The binder covers a face of Immunity protein 52, from a polymorphic toxin system of Serinibacter salmoneus, where β-strands are bordered by loops and a helix. The face mixes nonpolar side chains with acidic and basic ones. All structures and binding outcomes here are computed predictions, and none comes from an experiment.

Target sequence: MSELSVRAWWNRNPLAEPDLADAADALLARWREVLPVERWKVPAGPVWEGSLEHKASMFSKPELGPGGEQPMDEARTLNVSGGSENLRAHVMVLGGRADPPEYPVNQCVEMTLMPRPGKPVAPGLLGAVVDSLREVWEPLITVVTTRELDARLARRYRSLPVGQYTWYAQEVAEPTKAPAHVTLSQVAGGTSVALPADWDVERQAVALHEFLDLNELAGTFL

Starting binder, a 64-residue minibinder: MELLRSEIDQLESLVAAALEDDDNDDAFKEFVRHAYEQVARVFSRDYPDNEELKERLRKIEDRL

This is the structural model for those sequences.
């Protein structure tokens, strides 16, 4: 499986479910313009369509506190799938929660792209997905990665995200050093970090560890 | 704990998508199984006494 994950994080005031559903709707609609997705659907559930109230109802219920009586957090999760004969996409949106100050990034989206064997993702599609996400949600961090790369990196929970493509808003990090063949660029008011497209996962992981060390980011947490 | 709960929500959704998949995509099902294994490892390491999450993961495993 040659899946790819596009992940993005932002720190906004917690959104009530109508506002979170509206934000998710804008992103999902934009991604339908760049992906071969006719519609999004909650697996074993409804199609993502209709009123904002109906869409808001597709988010998970709030997490209950100890004892099961009141929500301790107001976190909400949406999961939808879509795709075509050759490409499956799955999107998770997590929002509606304020984290403690030591965890300033509290909302995220992850899209997993799963092409069928022998049907590689079209050139430029990934760039369009990333650009659409930046334009619509304005995240603080965007990463493209794979589960194999994540496993090889073996980083702790809430470590500063990094992947085969990484973008940081200026307020998150301003890396200035890169290992050989790793490209740093200024993009949309932040810094992108790109690995060569032809590297295997082991080489990607080695370079990313070096990148983090060079910029003193290995111990940075979200 | 919050991130783990969201990963379990995602797994439940992926399993549901795999079960609806009429074209019998073995590669997608294998992806879901590997995702389960990664999440289960974190659960066992960090929250092994959480009965709610344990039961949710058990149900996911049974459907795989």
């Amino acid at each position: 499986m040659s899946e790819l994950s596009v992940r993005a994080w932002w720190n906004r005031n917690p959104l009530a479910e109508p506002d979170l559903a509206d934000a998710a709707d804008a992103l999902l609609a934009r991604w339908r313009e760049v992906l071969p997705v006719e519609r999004w659907k909650v697996p074993a559930g409804p199609v993502w369509e209709g009123s904002l109230e109906h869409k808001a109802s597709m988010f998970s219920k709030p997490e209950l506190g100890p004892g099961g009586e009141q929500p301790m957090d107001e976190a909400r999760t949406l999961n939808v799938s879509g795709g075509s004969e050759n490409l499956r996409a799955h999107v998770m949106v997590l929002g509606g929660r304020a984290d403690p100050p030591e965890y300033p990034v509290n909302q995220c989206v992850e899209m997993t792209l799963m092409p069928r064997p022998g049907k590689p993702v079209a050139p430029g599609l990934l760039g369009a997905v990333v650009d659409s996400l930046r334009e619509v949600w304005e995240p603080l961090i965007t990463v493209v990665t794979t589960r194999e790369l994540d496993a090889r990196l073996a980083r702790r929970y809430r470590s500063l995200p990094v992947g085969q493509y990484t973008w940081y808003a200026q307020e998150v990090a301003e890396p200035t050093k890169a290992p050989a063949h790793v490209t740093l660029s200024q993009v949309a008011g932040g810094t992108s970090v790109a690995l060569p497209a032809d590297w295997d996962v082991e080489r990607q992981a080695v370079a990313l560890h070096e990148f983090l060390d060079l910029n003193e980011l290995a111990g940075t947490f979200l | 704990m919050e991130l783990l709960r969201s990963e379990i929500d995602q797994l439940e959704s992926l399993v549901a998508a795999a079960l609806e998949d009429d074209d019998n995509d073995d590669a997608f099902k294998e992806f879901v199984r590997h995702a389960y294994e990664q999440v289960a490892r974190v659960f066992s390491r960090d929250y092994p006494d959480n009965e709610e999450l344990k039961e949710r993961l058990r149900k996911i495993e049974d459907r795989l």

The binder's first helix lies across the strands, and the following loop and second helix extend the interface. Each variant carries binder mutations made on the running best, initially the starting design, and is compared with it.

Variant 1 combines E2K, L3P and S13E, and predicted affinity falls sharply. No reliable pose emerges. In the starting design, binder E2 pairs with target R97, L3 rests on target Y157, and S13 on target N79. Lysine cannot keep that salt bridge, proline can distort a helix, and glutamate adds bulk and charge, so any of them could contribute.

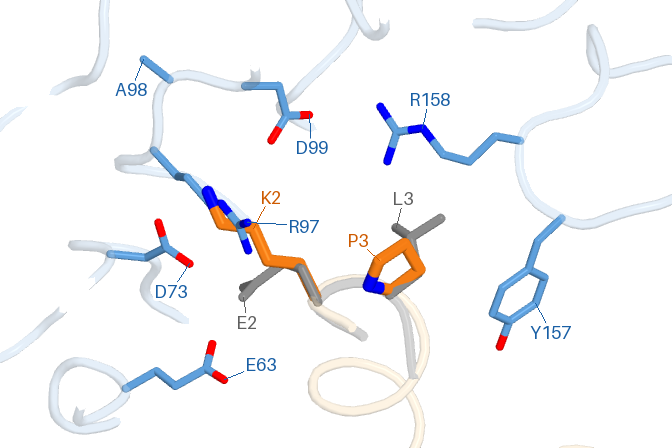
E2K and L3P laid onto the earlier pose near target D73, R97 and Y157, with old side chains gray, new ones orange and target residues blue. Each close-up shows one of several predicted models, with close polar atoms joined by dashes; the text follows the consensus of the predictions, so the two can differ.

With L3M and R5A, variant 2 falls in predicted affinity. Binder M3 keeps the contact with target Y157 and also reaches target C108. Alanine at position 5, however, only grazes target E63, where arginine forms a salt bridge. Losing that charge pair plausibly outweighs the added packing.

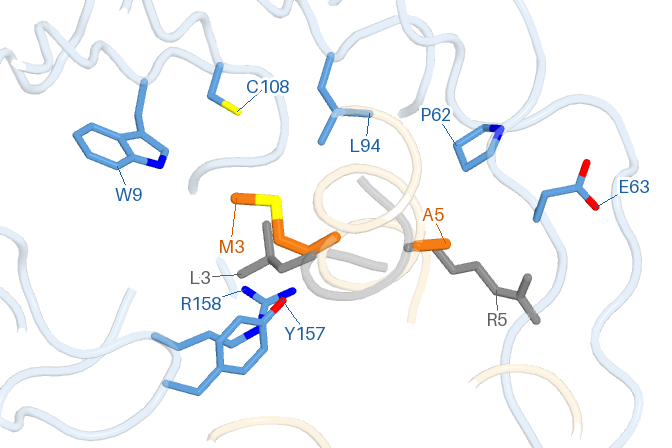
L3M and R5A with target E63, C108 and Y157.

Variant 3 brings L14T, A17M and Q38Y, and the fall in predicted affinity is large. The binder has no dependable placement. The original residues lie against target H90, lie against target P43, and hydrogen-bond to target R147, respectively. Threonine is shorter and less suited to a helix than leucine, while the other replacements need more room, but the effects cannot be separated.

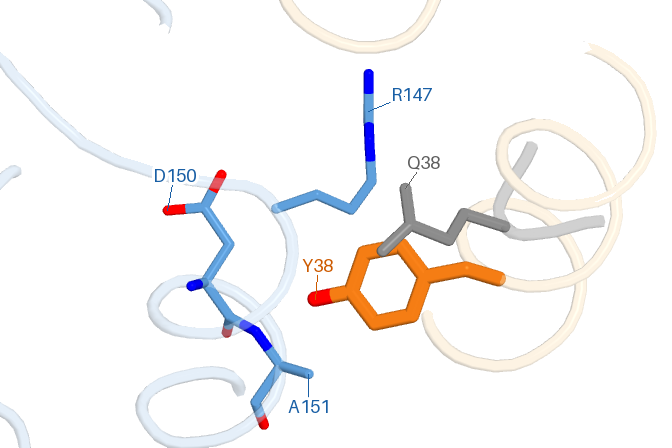
Q38Y with target R147, D150 and A151.

L3Y, R5Q and A27L make up variant 4, whose predicted affinity falls steeply. Its pose is too uncertain to read. The mutations enlarge the side chains facing target Y157 and P117 and remove the charge that pairs with target E63. Crowding, the missing charge or both may be responsible.

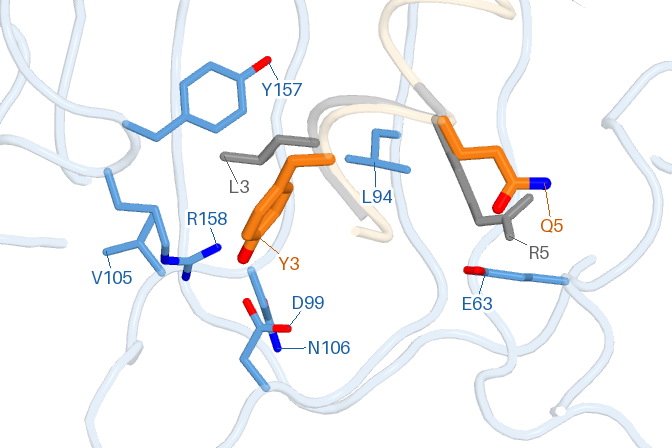
L3Y and R5Q laid onto the earlier pose near target E63, L94 and Y157.

Variant 5 carries E20Y alone, and predicted affinity falls a long way. Binder E20 forms a salt bridge with target K41, leans on target P43 and hydrogen-bonds to the backbone of target A44. Tyrosine sits against P43 and A44 but keeps neither polar link. The pose shifts, parting binder R5 from target E63 and binder S6 from target M92 and L94. The carboxylate appears to hold the whole helix in register.

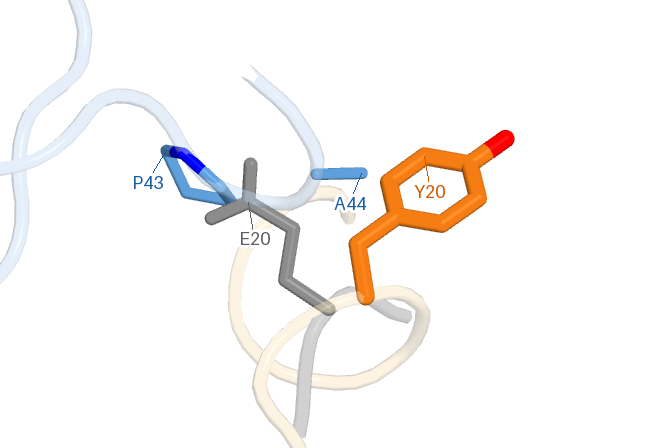
E20Y with target P43 and A44, the old binder laid onto the new pose.

In variant 6, A35E, predicted affinity rises. Alanine in the second helix simply touches target R147, whereas glutamate keeps that contact and adds a salt bridge. Binder Q38 gives up its hydrogen bond to the same arginine, and binder V42 leaves target Y157, but the charge pair seems to more than compensate. This becomes the running best.

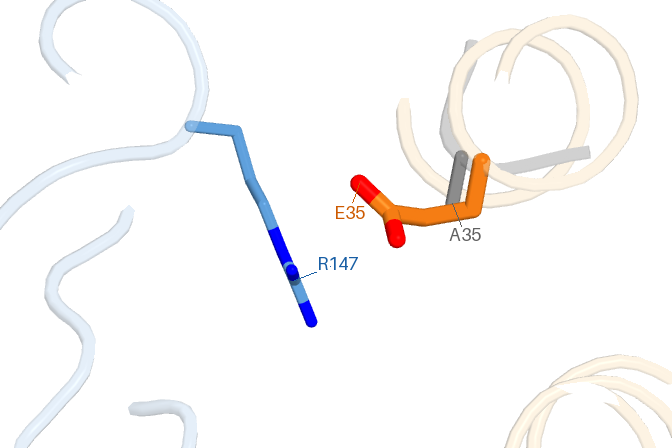
A35E with target R147.

Variant 7 makes the mutation E35H, and predicted affinity falls heavily. No trustworthy pose is found. A mostly neutral histidine cannot replace the salt bridge to target R147. Since alanine holds a pose without that bridge, the ring may also fit poorly here. E35 stays.

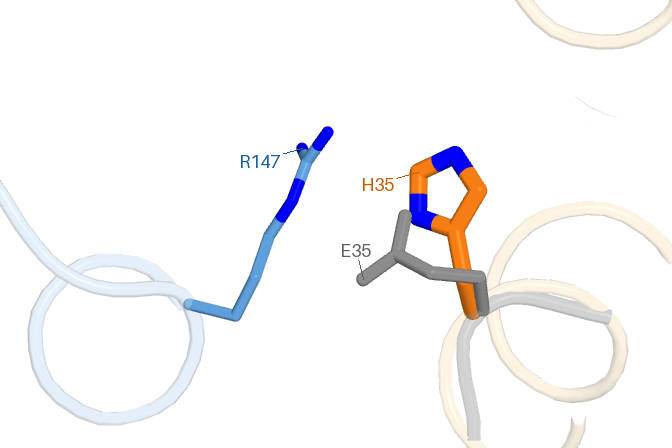
E35H laid onto the earlier pose beside target R147.

E2T, Q10R and S13A come together in variant 8, and predicted affinity rises. Threonine hydrogen-bonds to target D73, replacing a glutamate that sits close to this like charge. Arginine keeps the glutamine's contact with target M92 and adds a salt bridge to target E110 and a hydrogen bond to target T112. Alanine loses the serine's hydrogen bond to target H90 but nestles against target P43 and N79. Better charge matching is a likely reason, though no mutation can be credited alone. All three are carried forward.

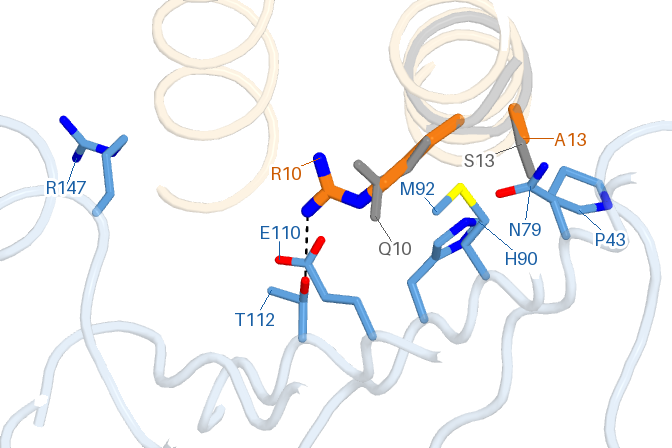
Q10R and S13A with target P43, N79, M92, E110 and T112.

Variant 9 pairs E7D with E52Y and gives a rise in predicted affinity. The shorter aspartate still lies against target Y157 and now hydrogen-bonds to it, although it remains near the like charge of target E110. In the third helix, tyrosine replaces a glutamate close to target E63, hydrogen-bonds to that residue and rests on it and on target M72. Binder R5 also gains a salt bridge with target D73. Trading repulsion for favorable contacts may explain the result, and both mutations join the running best.

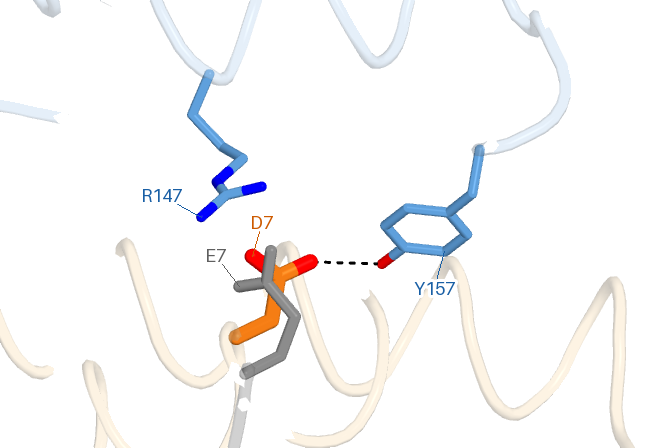
E7D with target R147 and Y157.

For variant 10, R5G, predicted affinity falls. The arginine's contact with target E63 and its salt bridge to target D73 vanish. Glycine makes a backbone hydrogen bond with target G65 in a shifted pose, while binder D7 loses target Y157. Like the alanine and glutamine variants, this suggests that the acidic loop favors a long, positive side chain here. Glycine may also loosen the helix.

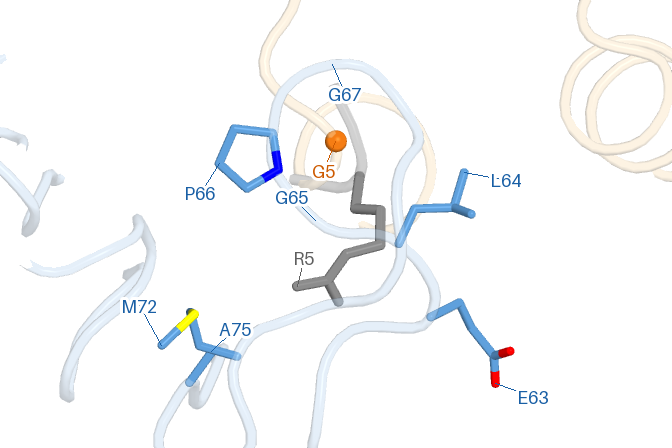
R5G with target E63, G65 and M72.

A13V, D23Q and R45E form variant 11, where predicted affinity falls markedly. Valine keeps the alanine's contacts with target P43 and N79 and adds target H90. Glutamine reduces the salt bridges with target R88 and R116 to a hydrogen bond with R116. Position 45 has no lasting target contact before or after. Binder E20 also loses its bridge to target K41, so weaker charge pairing, perhaps with crowding by valine, is a reasonable reading.

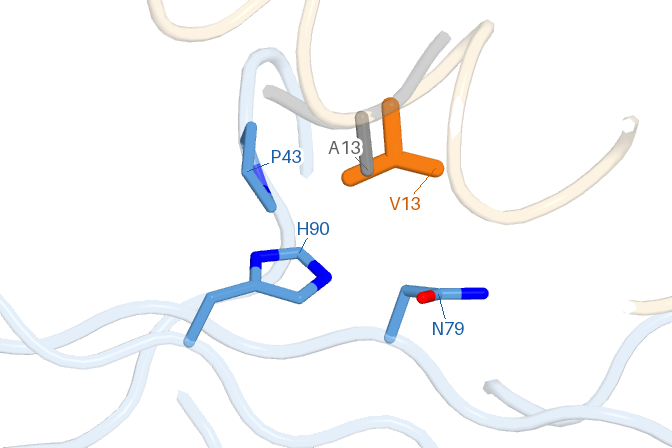
A13V with target P43, N79 and H90.

Variant 12 introduces A17M and D25Y, and its predicted affinity falls. Methionine reaches beyond target P43 to target S81 and M114. Tyrosine makes no persistent contact where aspartate bridges target R88 and R116, and binder D23 loses R88 as well. The extra nonpolar contact apparently does not make up for the loop's lost salt bridges.

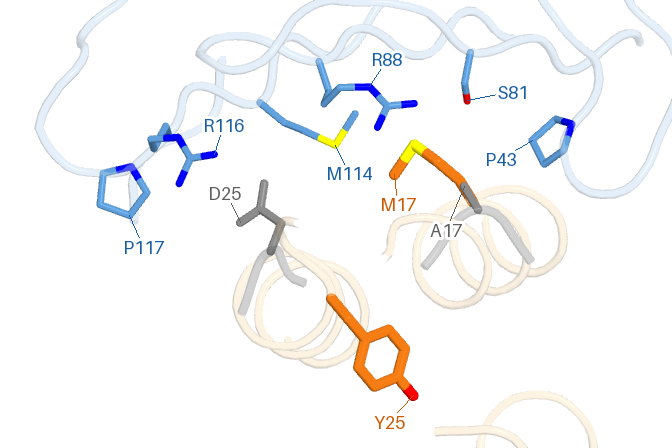
A17M and D25Y with target P43, S81, R88, M114 and R116.

With R10I, A13Q and R45M in variant 13, there is a large fall in predicted affinity. The binder cannot be placed with confidence. Isoleucine has neither the charge to complement target E110 nor a side-chain donor for target T112, and glutamine may crowd target P43 and N79. Binder R45 has no regular target partner to lose, which makes the first two mutations likelier causes.

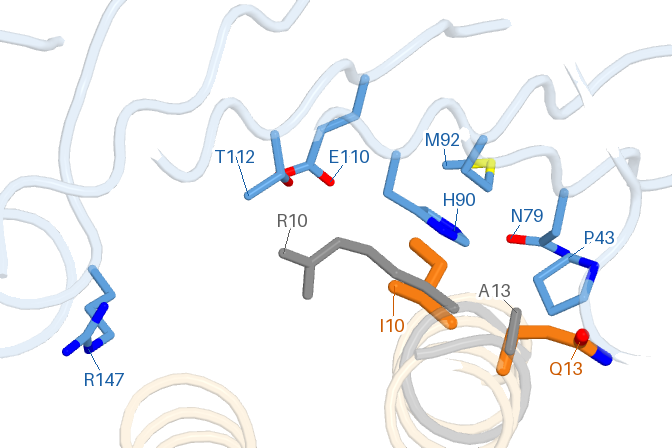
R10I and A13Q with target P43, N79, M92, E110 and T112.

Variant 14 tries T2Y and R10Y, and predicted affinity falls. Binder Y2 only brushes target Y157, giving up the threonine's contacts with target D73 and L94. Binder Y10 meets target H90 and hydrogen-bonds to target R147, leaving the arginine's site on target M92, E110 and T112. Binder L4 and D7 also lose interactions with target Y157. The rings seem to rearrange the first helix's contacts unfavorably.

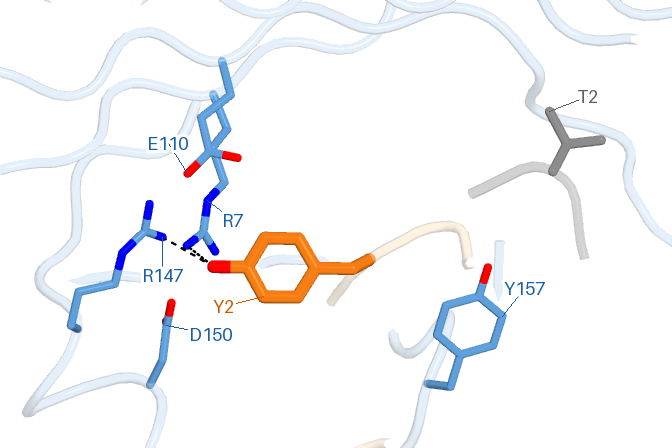
T2Y with target E110, R147 and Y157, the old binder laid onto the new pose.

D9M and V39F define variant 15, and predicted affinity falls far below that of the running best. No credible pose remains. Methionine is ill suited to replace the hydrogen bond from binder D9 to target T77. Binder V39 has no consistent target contact, so phenylalanine might instead disturb the binder's own packing. The contacts cannot settle which matters.

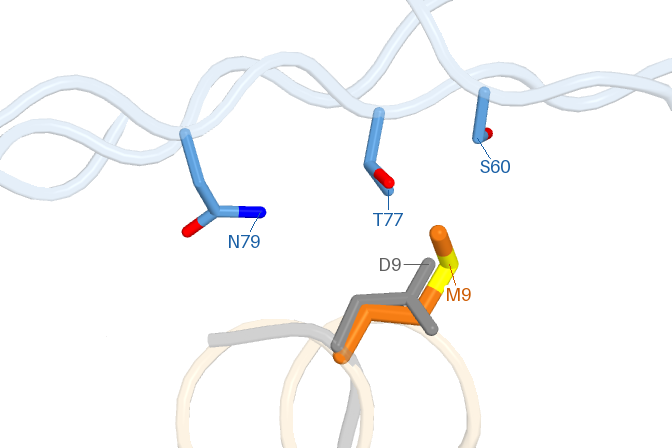
D9M laid onto the earlier pose near target S60, T77 and N79.

The overall best is variant 9, which differs from the start by E2T, E7D, Q10R, S13A, A35E and E52Y. Its predicted affinity is far higher than the starting design's, and its interface is modelled with confidence.

Final binder: MTLLRSDIDRLEALVAAALEDDDNDDAFKEFVRHEYEQVARVFSRDYPDNEYLKERLRKIEDRL

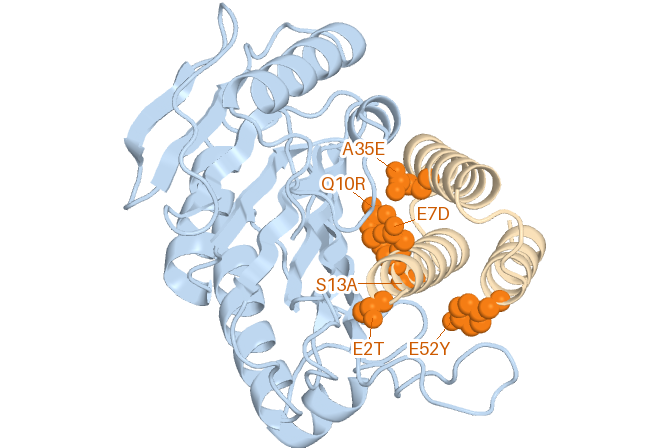
The final complex, with the target pale blue, the binder pale orange and the side chains that differ from the start as orange spheres.

The predictions favor a binder that matches this target's charges patch by patch. The basic patches call for glutamate at binder position 20, facing target K41, and at 35, facing target R147, with aspartates at 21, 23 and 25 beside target R88 and R116. The acidic patches favor arginine at binder position 5, near target E63 and D73, and at 10, near target E110, along with neutral hydrogen-bonding residues such as binder T2 and Y52. Single mutations support positions 5, 20 and 35, while the other preferences rest on combined mutations or modelled contacts.

Between these patches, the favored design keeps small residues at binder positions 13 and 17 against target P43, and aspartates at 7 and 9 to hydrogen-bond with target Y157 and T77. Binder L3 and L4 cover target Y157, and binder F28 and F31, never varied, cover target M114. The predictions argue against placing acids beside target D73 and E63, putting proline or glycine early in the first helix, and exchanging a paired charge for a bulky neutral side chain, even one that makes new contacts.